The site on kynurenine formamidase posed a problem of mixed chemistry. Spread over helices and loops, it placed hydrophobic side chains beside charged ones and beside backbone groups available for hydrogen bonding. A partner had to cover the former without leaving the latter buried and unpaired.

Target sequence: MAKRIFDITRTIDPQLAVWPGDTPFSAQVLLNMKHGDSVNLTTLTLSSHTGTHADAFFHVHPGGLTIDQMPLKAYIGPATVVTVRQQSGPLTPGDFPALDWSQVERLLVHSAASDLPPQQFAQDIVYPSPELADWLGRHGVLLFGSDAPSMDAIDSKTLPGHHALRSNGIAILEGLLLAHVPDGDYELIALPLKISGGDGSPVRAVLRAKK

Starting minibinder, 65 residues: MRELDFEGYTLNGLLLLASQTAEDNPDDEEVRRAYEKLMRMKRAGKSDEALKKEAIKFLADFYSR

This is the structural model for those sequences.
């Protein structure tokens, strides 16, 4: 009857951890029906990289595609969820020994980051090595996503993981929530907002069971 | 309009973006024709540099519209 849907999106609320120094989420009530207004209306303030979000190529490249220019196909279609055992550090192709790479279109990594309380910013994360990014590019992978807040070590100044994914034309999802998702194949739907000139966007990310 | 720079991509990345652009615009005859030209060059075994130059042209033309 209905295909099962996994909501893999982190809740955005004022307690949700953001990068140190980034803008935390806030909501300012402009109109409130409890105070006699005809509607409820709220002004939201948040970083384009809040919670579960997509990075545009522009995020790390001044001449890169902006979030409204990213190809839509990257964000809709077959995706493979794989759980990795590493707590932190760069991932390589050898960390995925069970994958048939000819069948992988979008790779989503489930790590310990899904288990961290949402108020805590992940300090030790897994991230793709440039070797993995190049491997994904050679295999025609359209998107790499993870439950970690970054594609590089948190203290990275040079962002080699971000740059390798971007140079291979691979779209990025960060901050996924995957603790409740079995490994396997799904249909991903994770369209970014069409923000003109944007460097990223929060997304409502879901995985639909294929059958 | 902000200037796009495709020089910092690998050939595989440019081909991936070109493929997605063509697929996202199935009814655009100019896009289809330009993409088919790129694929003919690839099948003909043209050099990586020639393919990269053509893929960059394809993407720059598309995003300048």
């Amino acid at each position: 009857m209905a295909k099962r849907i996994f909501d893999i999106t982190r809740t955005i609320d004022p307690q949700l951890a953001v990068w140190p120094g980034d803008t935390p989420f806030s909501a300012q009530v402009l109109l409130n029906m409890k105070h006699g207004d005809s509607v409820n209306l709220t002004t939201l303030t948040l970083s384009s990289h809040t919670g579960t979000h997509a990075d545009a190529f522009f995020h790390v490249h001044p001449g890169g595609l902006t979030i409204d220019q990213m190809p839509l196909k990257a964000y809709i279609g077959p995706a493979t969820v794989v759980t990795v055992r590493q707590q932190s550090g760069p991932l390589t192709p050898g960390d995925f020994p069970a994958l048939d790479w000819s069948q992988v279109e979008r790779l989503l990594v489930h790590s310990a980051a899904s288990d961290l309380p949402p108020q805590q910013f992940a300090q030790d994360i897994v991230y793709p090595s440039p070797e993995l990014a190049d491997w994904l590019g050679r295999h025609g992978v359209l998107l790499f996503g993870s439950d970690a807040p970054s594609m590089d070590a948190i203290d990275s100044k040079t962002l080699p993981g971000h740059h390798a994914l971007r140079s291979n034309g691979i779209a990025i999802l960060e901050g996924l929530l995957l603790a409740h998702v079995p490994d396997g194949d799904y249909e991903l739907i994770a369209l970014p907002l069409k923000i003109s000139g944007g460097d990223g966007s929060p997304v409502r990310a879901v995985l639909r069971a294929k059958k | 309009m902000r200037e796009l720079d495709f020089e910092g991509y690998t050939l595989n990345g440019l081909l991936l973006l070109a493929s997605q652009t063509a697929e996202d615009n199935p009814d655009d005859e100019e896009v289809r024709r330009a993409y088919e030209k790129l694929m003919r060059m690839k099948r003909a075994g043209k050099s990586d540099e020639a393919l990269k130059k053509e893929a960059i042209k394809f993407l720059a033309d598309f995003y300048s519209r």

All structures, and all judgments of whether binding rose, fell or held, were computed rather than measured. Mutations were made only in the binder, each variant being built on the best design so far and compared with it.

## Variant 1: positions 3, 10 and 12

Once E3N, T10Y and N12Q were made, the predicted interaction was undermined. In the binder's opening loop, position 3 still only grazed the target's G63. Y10 kept the backbone hydrogen bond to the target's S167 but replaced threonine's bond to N168 with packing. Q12, in the first helix, bonded to N168 instead and reached the target's R138. These exchanges did not clearly explain the loss.

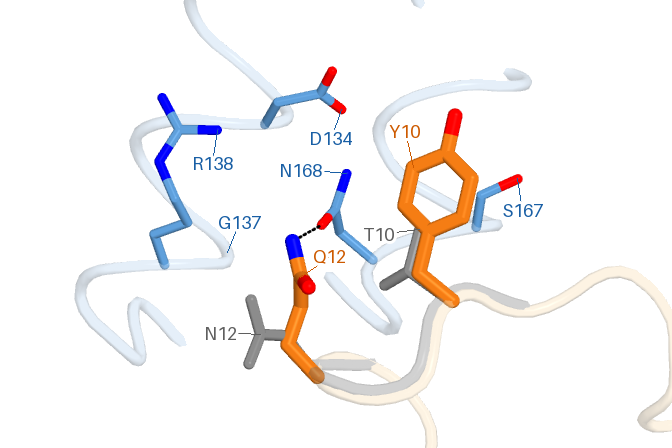
T10Y and N12Q near the target's G137, R138, S167 and N168, with old side chains gray, new ones orange and target residues blue. The close-ups each come from a single predicted structure, whose polar contacts are dashed; the description keeps to bonds found in a majority of the models.

## Variant 2: positions 16 and 63

With L16V and Y63R introduced, predicted affinity fell sharply. The shorter V16 scarcely reached the target's G140 and L142. In the third helix, R63 retained tyrosine's hydrogen bond to the backbone of the target's Q69, but set a charge against hydrophobic L65 and P71, plausibly a poor match. The binder's Q20 and D24 also lost bonds to the target backbone.

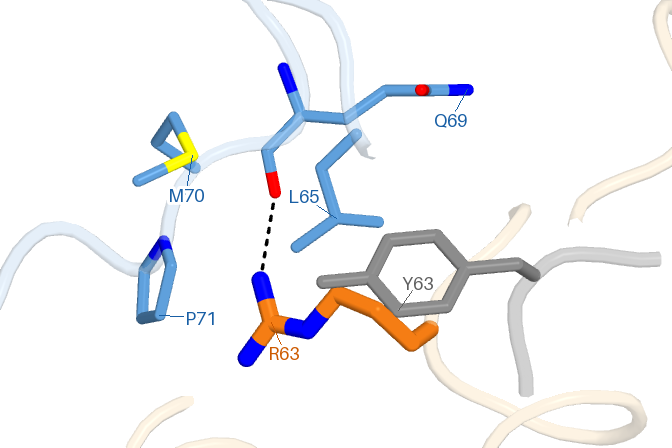
Y63R beside the target's L65, Q69 and P71.

## Variant 3: positions 20 and 63

In the model, Q20D and Y63F left the binder much worse at binding. Q20, in the first helix, had lain against the target's P71, K73 and L142 and bonded to the A74 backbone; the short, charged aspartate kept only P71. F63 preserved tyrosine's packing but had no hydroxyl for the target's Q69 backbone. Either loss could have contributed.

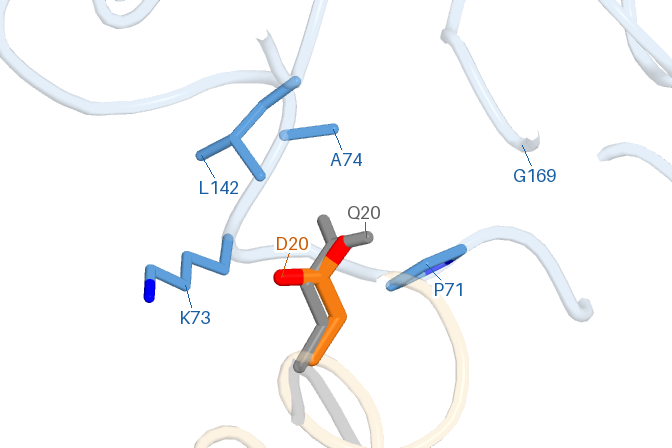
Q20D among the target's P71, K73, A74 and L142.

## Variant 4: positions 12 and 34

With N12A and A34G in place, computed binding stayed about level. Alanine gave up most of asparagine's packing on the target's G137, and position 34, in the second helix, had no steady target contact in either form. The asparagine therefore seemed dispensable.

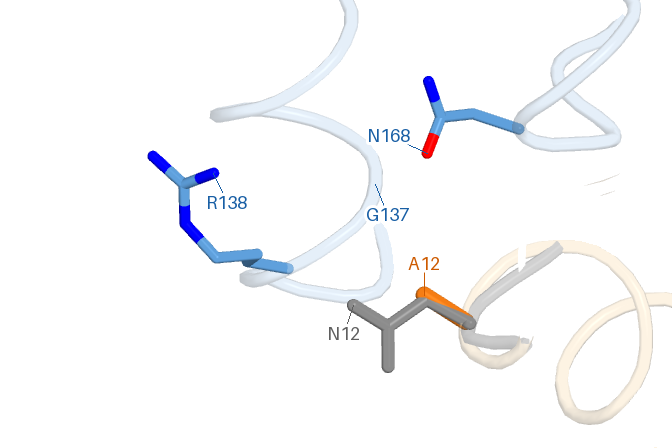
N12A near the target's G137, R138 and N168.

## Variant 5: positions 4 and 23

For the binder carrying L4N and E23S, predicted association was on par with the best design so far. N4 left the target's L65, and S23 lost the salt bridge to the target's K73. The binder's M1 moved onto L65, perhaps compensating for the leucine. Neither original contact appeared essential.

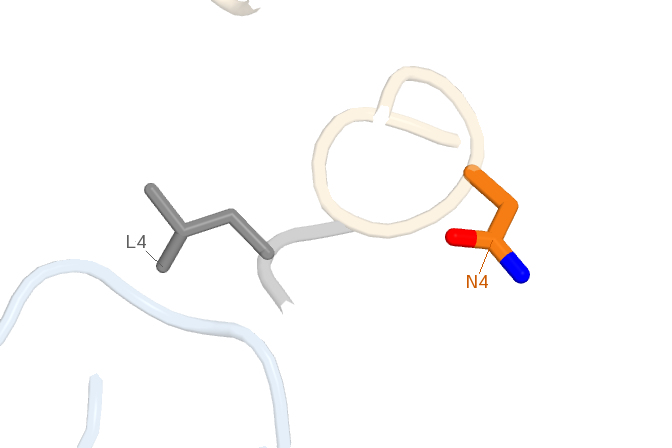
L4N, with the old binder laid onto the new pose and no target residue close enough to draw.

## Variant 6: positions 6 and 63

The pair F6I and Y63F greatly worsened predicted binding. Both original rings had rested on the target's L65, and the mutations removed one ring and the other's hydroxyl. The variant could not be placed reliably on the target, so its contacts offered no explanation.

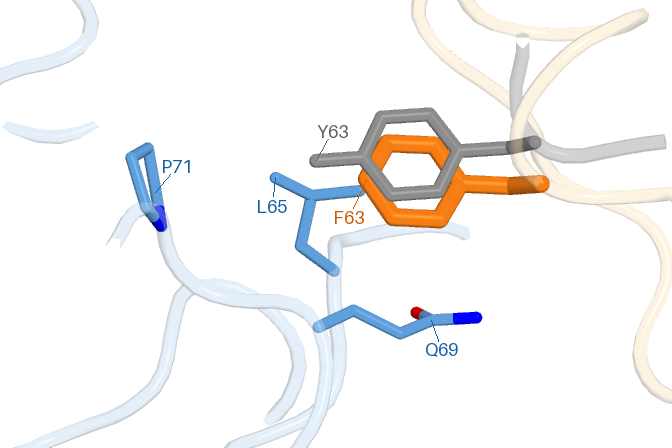
Y63F with the target's L65, Q69 and P71.

## Variant 7: positions 4, 10 and 63

Once L4M, T10R and Y63I were made, the modelled interaction was severely weakened. M4 still covered the target's L65, and R10 traded the hydrogen bond to N168 for a salt bridge with the target's D134. I63 touched L65 but lost Q69 entirely, while the binder's Q20 lost its contacts with K73 and A74. The new charge pair evidently could not offset the other changes.

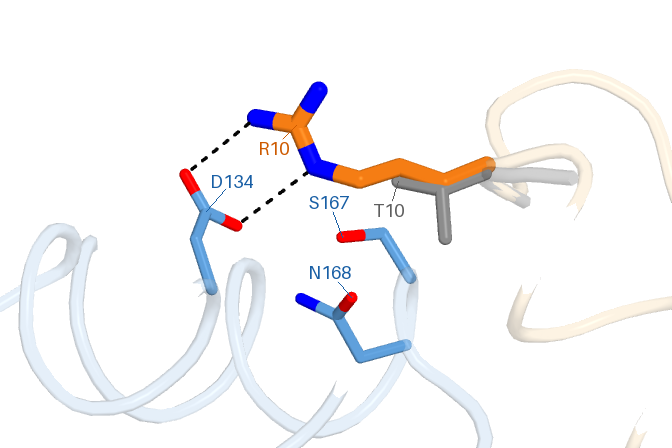
T10R near the target's D134, S167 and N168.

## Variant 8: positions 1, 21 and 23

With M1K, T21V and E23D introduced, predicted affinity rose. Positions 1 and 21 made no steady target contact before or after. D23, one methylene shorter than glutamate, kept both the packing and the salt bridge with the target's K73. These contacts did not account for the gain, and all three mutations were carried forward together.

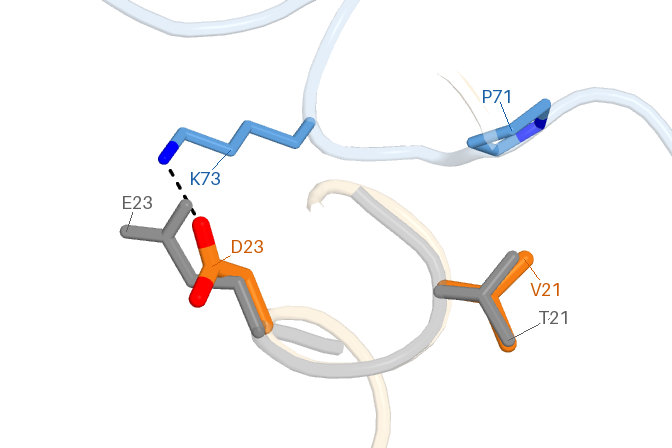
E23D and T21V beside the target's P71 and K73.

## Variant 9: positions 16 and 63

In the model, L16F and Y63F appeared to make the binder worse at binding. Despite its size, F16 touched the target's G140 alone, losing leucine's contact with L142. F63 again packed on the target's L65 and Q69 without the hydrogen bond. All three variants containing Y63F had fared worse, which suggested a role for the hydroxyl.

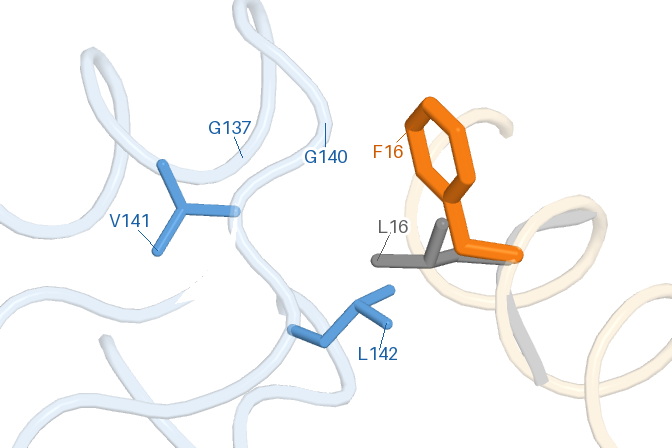
L16F near the target's G137, G140 and L142.

## Variant 10: positions 3 and 17

With E3F and L17R in place, computed binding dropped steeply. E3 had been peripheral, whereas L17, in the first helix, had nestled among the target's F57, P71 and G169. Forcing a charge into that nonpolar patch was the likelier cause, although no dependable bound arrangement emerged to support the inference.

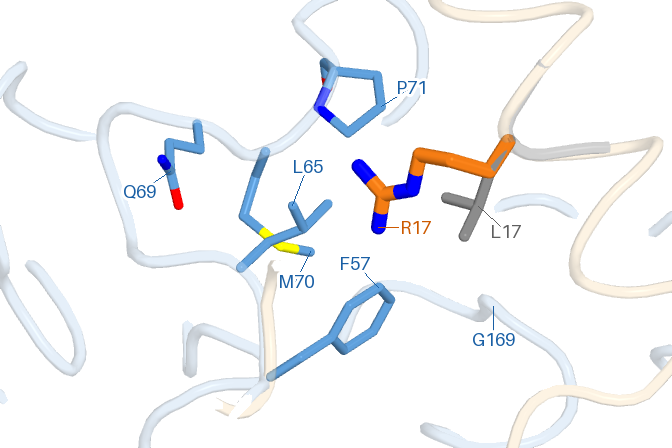
L17R near the target's F57, P71 and G169, with the variant laid onto the earlier design's pose.

## Variant 11: positions 10 and 24

For the binder carrying T10D and D24P, predicted association was strongly disfavored. D10 lost the hydrogen bond to the target's N168 and brought its negative charge close to the target's D134. D24 had bonded to the backbone of the target's L72 and K73; proline made no steady contact and may also have distorted the first helix.

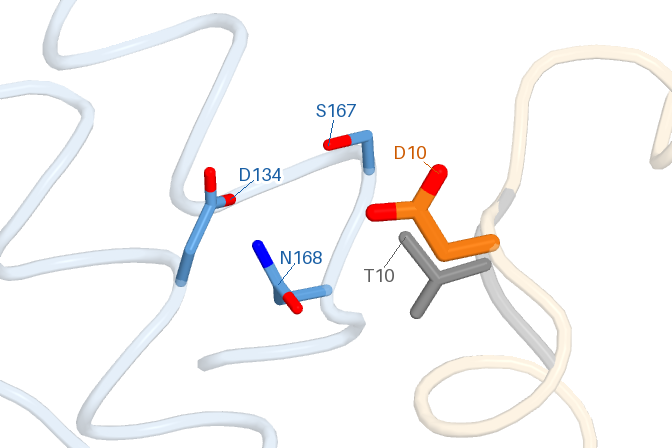
T10D near the target's D134, S167 and N168.

## Variant 12: positions 6, 23 and 24

The combination of F6W, D23T and D24F markedly worsened predicted binding. W6 still lay on the target's L65. T23 and F24 stayed against the target's L72–K73 segment, but the salt bridge and both backbone hydrogen bonds vanished. Packing was apparently no substitute for polar pairing here, though the bulkier tryptophan could not be excluded as a cause.

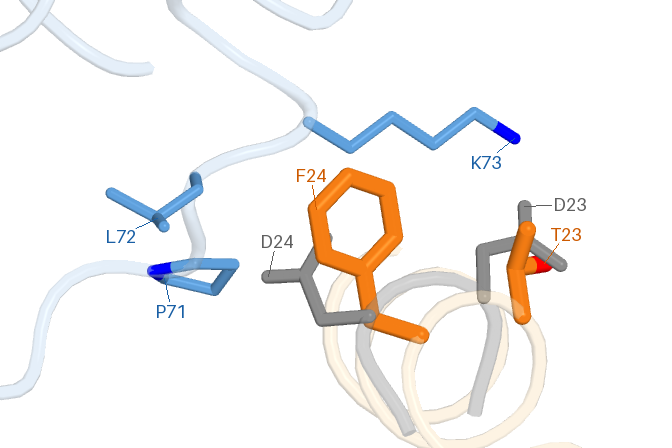
D24F and D23T against the target's P71, L72 and K73.

## Variant 13: positions 20 and 63

Once Q20H and Y63N were made, the predicted interaction was badly undermined. H20 kept the target's P71 and K73 but lost L142 and A74. The small, polar N63 made no steady contact where tyrosine had spanned the target's L65 and Q69. The binder's L17 also slipped from P71 and G169, suggesting a wider loosening.

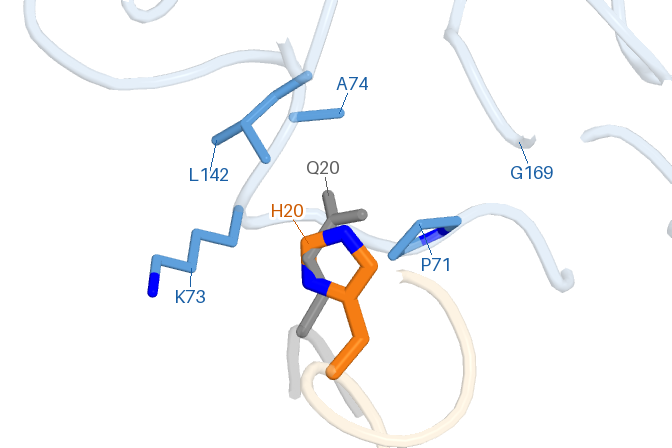
Q20H among the target's P71, K73, A74 and L142.

## Variant 14: positions 12 and 17

With N12P and L17V introduced, computed affinity fell a long way. V17 exchanged the target's F57 and G169 for L65, retaining P71. N12 had only brushed the target, yet with proline there the binder's nearby Y9 lost its packing on R166 and S167. Since alanine had been tolerated at position 12, proline may have acted by constraining the backbone.

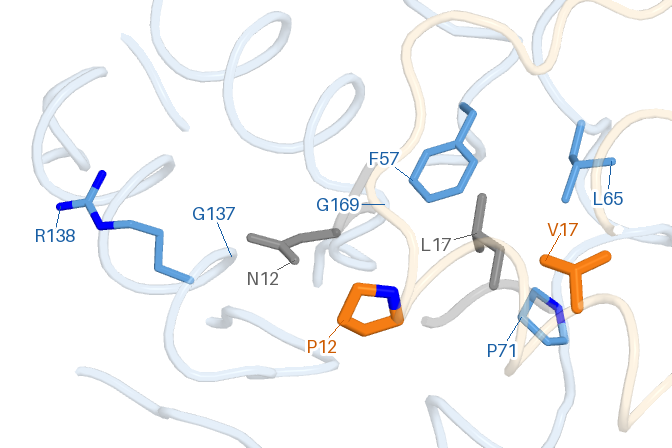
L17V and N12P with the target's F57, L65, P71 and G137.

## Variant 15: positions 23 and 63

In the model, D23N and Y63M left a much poorer binder. Neutral N23 touched the target's K73 without a salt bridge, and M63 packed on the target's L65 and Q69 without a hydrogen bond. Because the bridge had been lost harmlessly in variant 5, suspicion fell mainly on replacing the tyrosine.

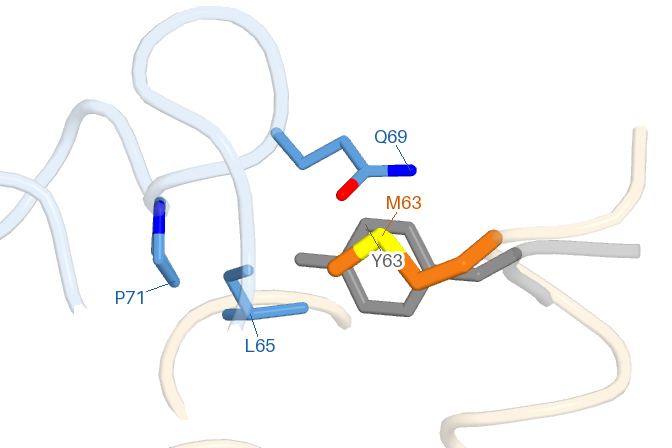
Y63M beside the target's L65, Q69 and P71.

## Variant 16: positions 17 and 20

With L17V and Q20A in place, predicted binding stayed roughly level. V17 held the target's F57 and G169, and the binder's D24 picked up the P71 contact it had lost. A20 still packed on the target's P71 and K73, so glutamine's hydrogen bond to A74 seemed unnecessary. The tolerance of valine here pointed further toward proline as the difficulty in variant 14.

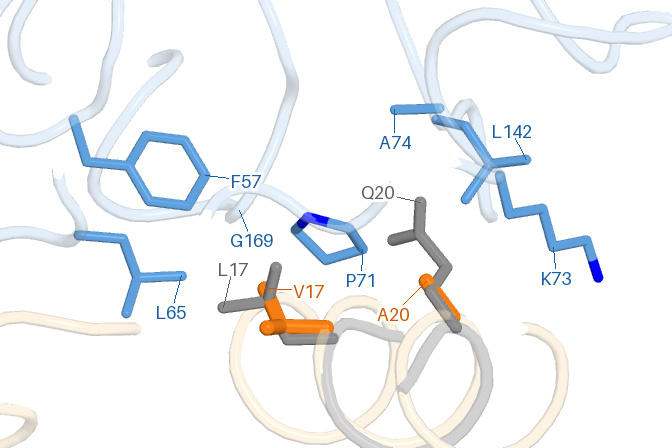
Q20A and L17V among the target's F57, P71, K73 and G169.

## Variant 17: positions 7 and 20

For the binder carrying E7S and Q20M, predicted association was favored over the best design so far. Loop position 7 had no steady target contact either way. M20 replaced the hydrogen bond to the target's A74 with packing, while retaining P71, K73 and L142. A flexible nonpolar chain plausibly suited this surface better than an amide, though its effect was not isolated. Both mutations were kept.

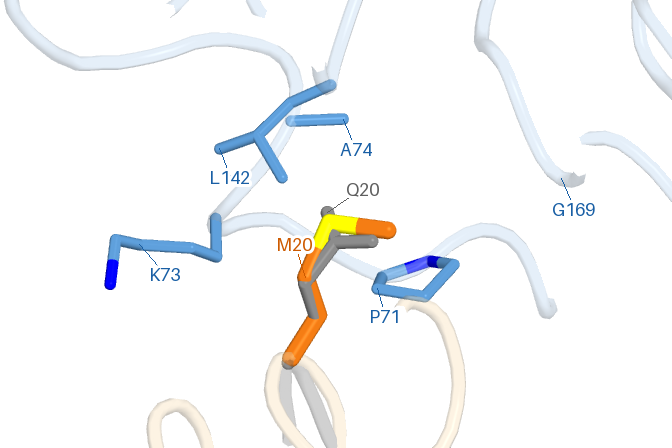
Q20M among the target's P71, K73, A74 and L142.

## Variant 18: positions 4 and 16

The pair L4I and L16S improved predicted binding. I4 covered the target's L65 as leucine had, while S16 gave up packing on G140 and only skimmed L142 and G169. The contacts did not explain the gain, but they implied that bulk at position 16 was unnecessary, and that lost packing there was unlikely to explain variants 2 and 9. Both mutations were retained.

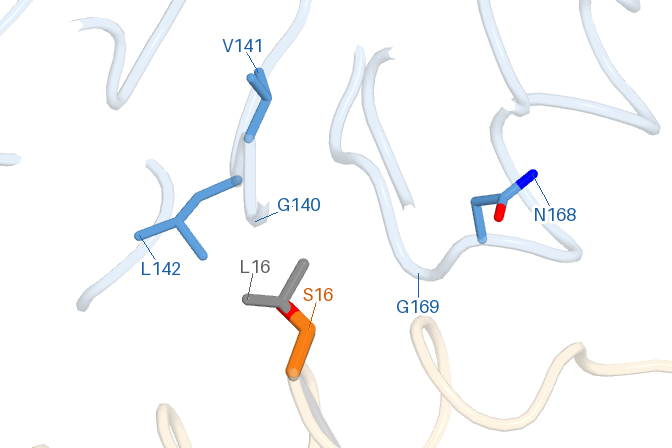
L16S near the target's G140, L142 and G169.

## What the predictions favored

Variant 18 was the best design overall, combining M1K, L4I, E7S, L16S, Q20M, T21V and E23D. It was predicted to bind far better than the starting design, with a confidently modelled interface.

Final sequence: KREIDFSGYTLNGLLSLASMVADDNPDDEEVRRAYEKLMRMKRAGKSDEALKKEAIKFLADFYSR

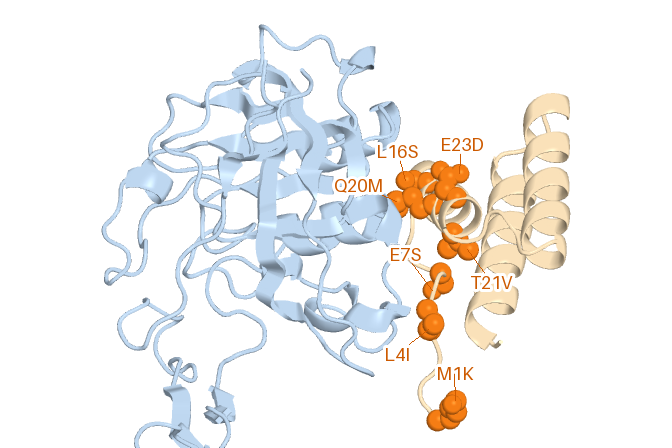
The final complex, with the target pale blue, the binder pale orange and side chains differing from the start as orange spheres.

The predictions favored nonpolar cover for the target's hydrophobic patches: binder I4 and F6 on L65, leucine or valine at 17 against F57, and methionine at 20 across P71, K73, A74 and L142. Tyrosine at binder position 63 supplied both a ring for L65 and a hydroxyl for the Q69 backbone. Every variant replacing it fared worse, although each carried other mutations.

Among polar residues, the models favored keeping binder T10 beside the target's S167 and N168, and D24 bonded to the L72–K73 backbone. The salt bridge from binder D23 to the target's K73 appeared more negotiable, and small side chains sufficed at binder positions 12 and 16. Binder R2 and D5, along the target's F58–G64 stretch, and Y9, on F57, R166 and S167, also held the interface but were never varied.

The choices to avoid, all inferred from combined mutations, were charge at binder positions 17 and 20, an acid facing the target's D134, proline in the first helix, and the loss of hydrogen bonding at binder positions 24 and 63.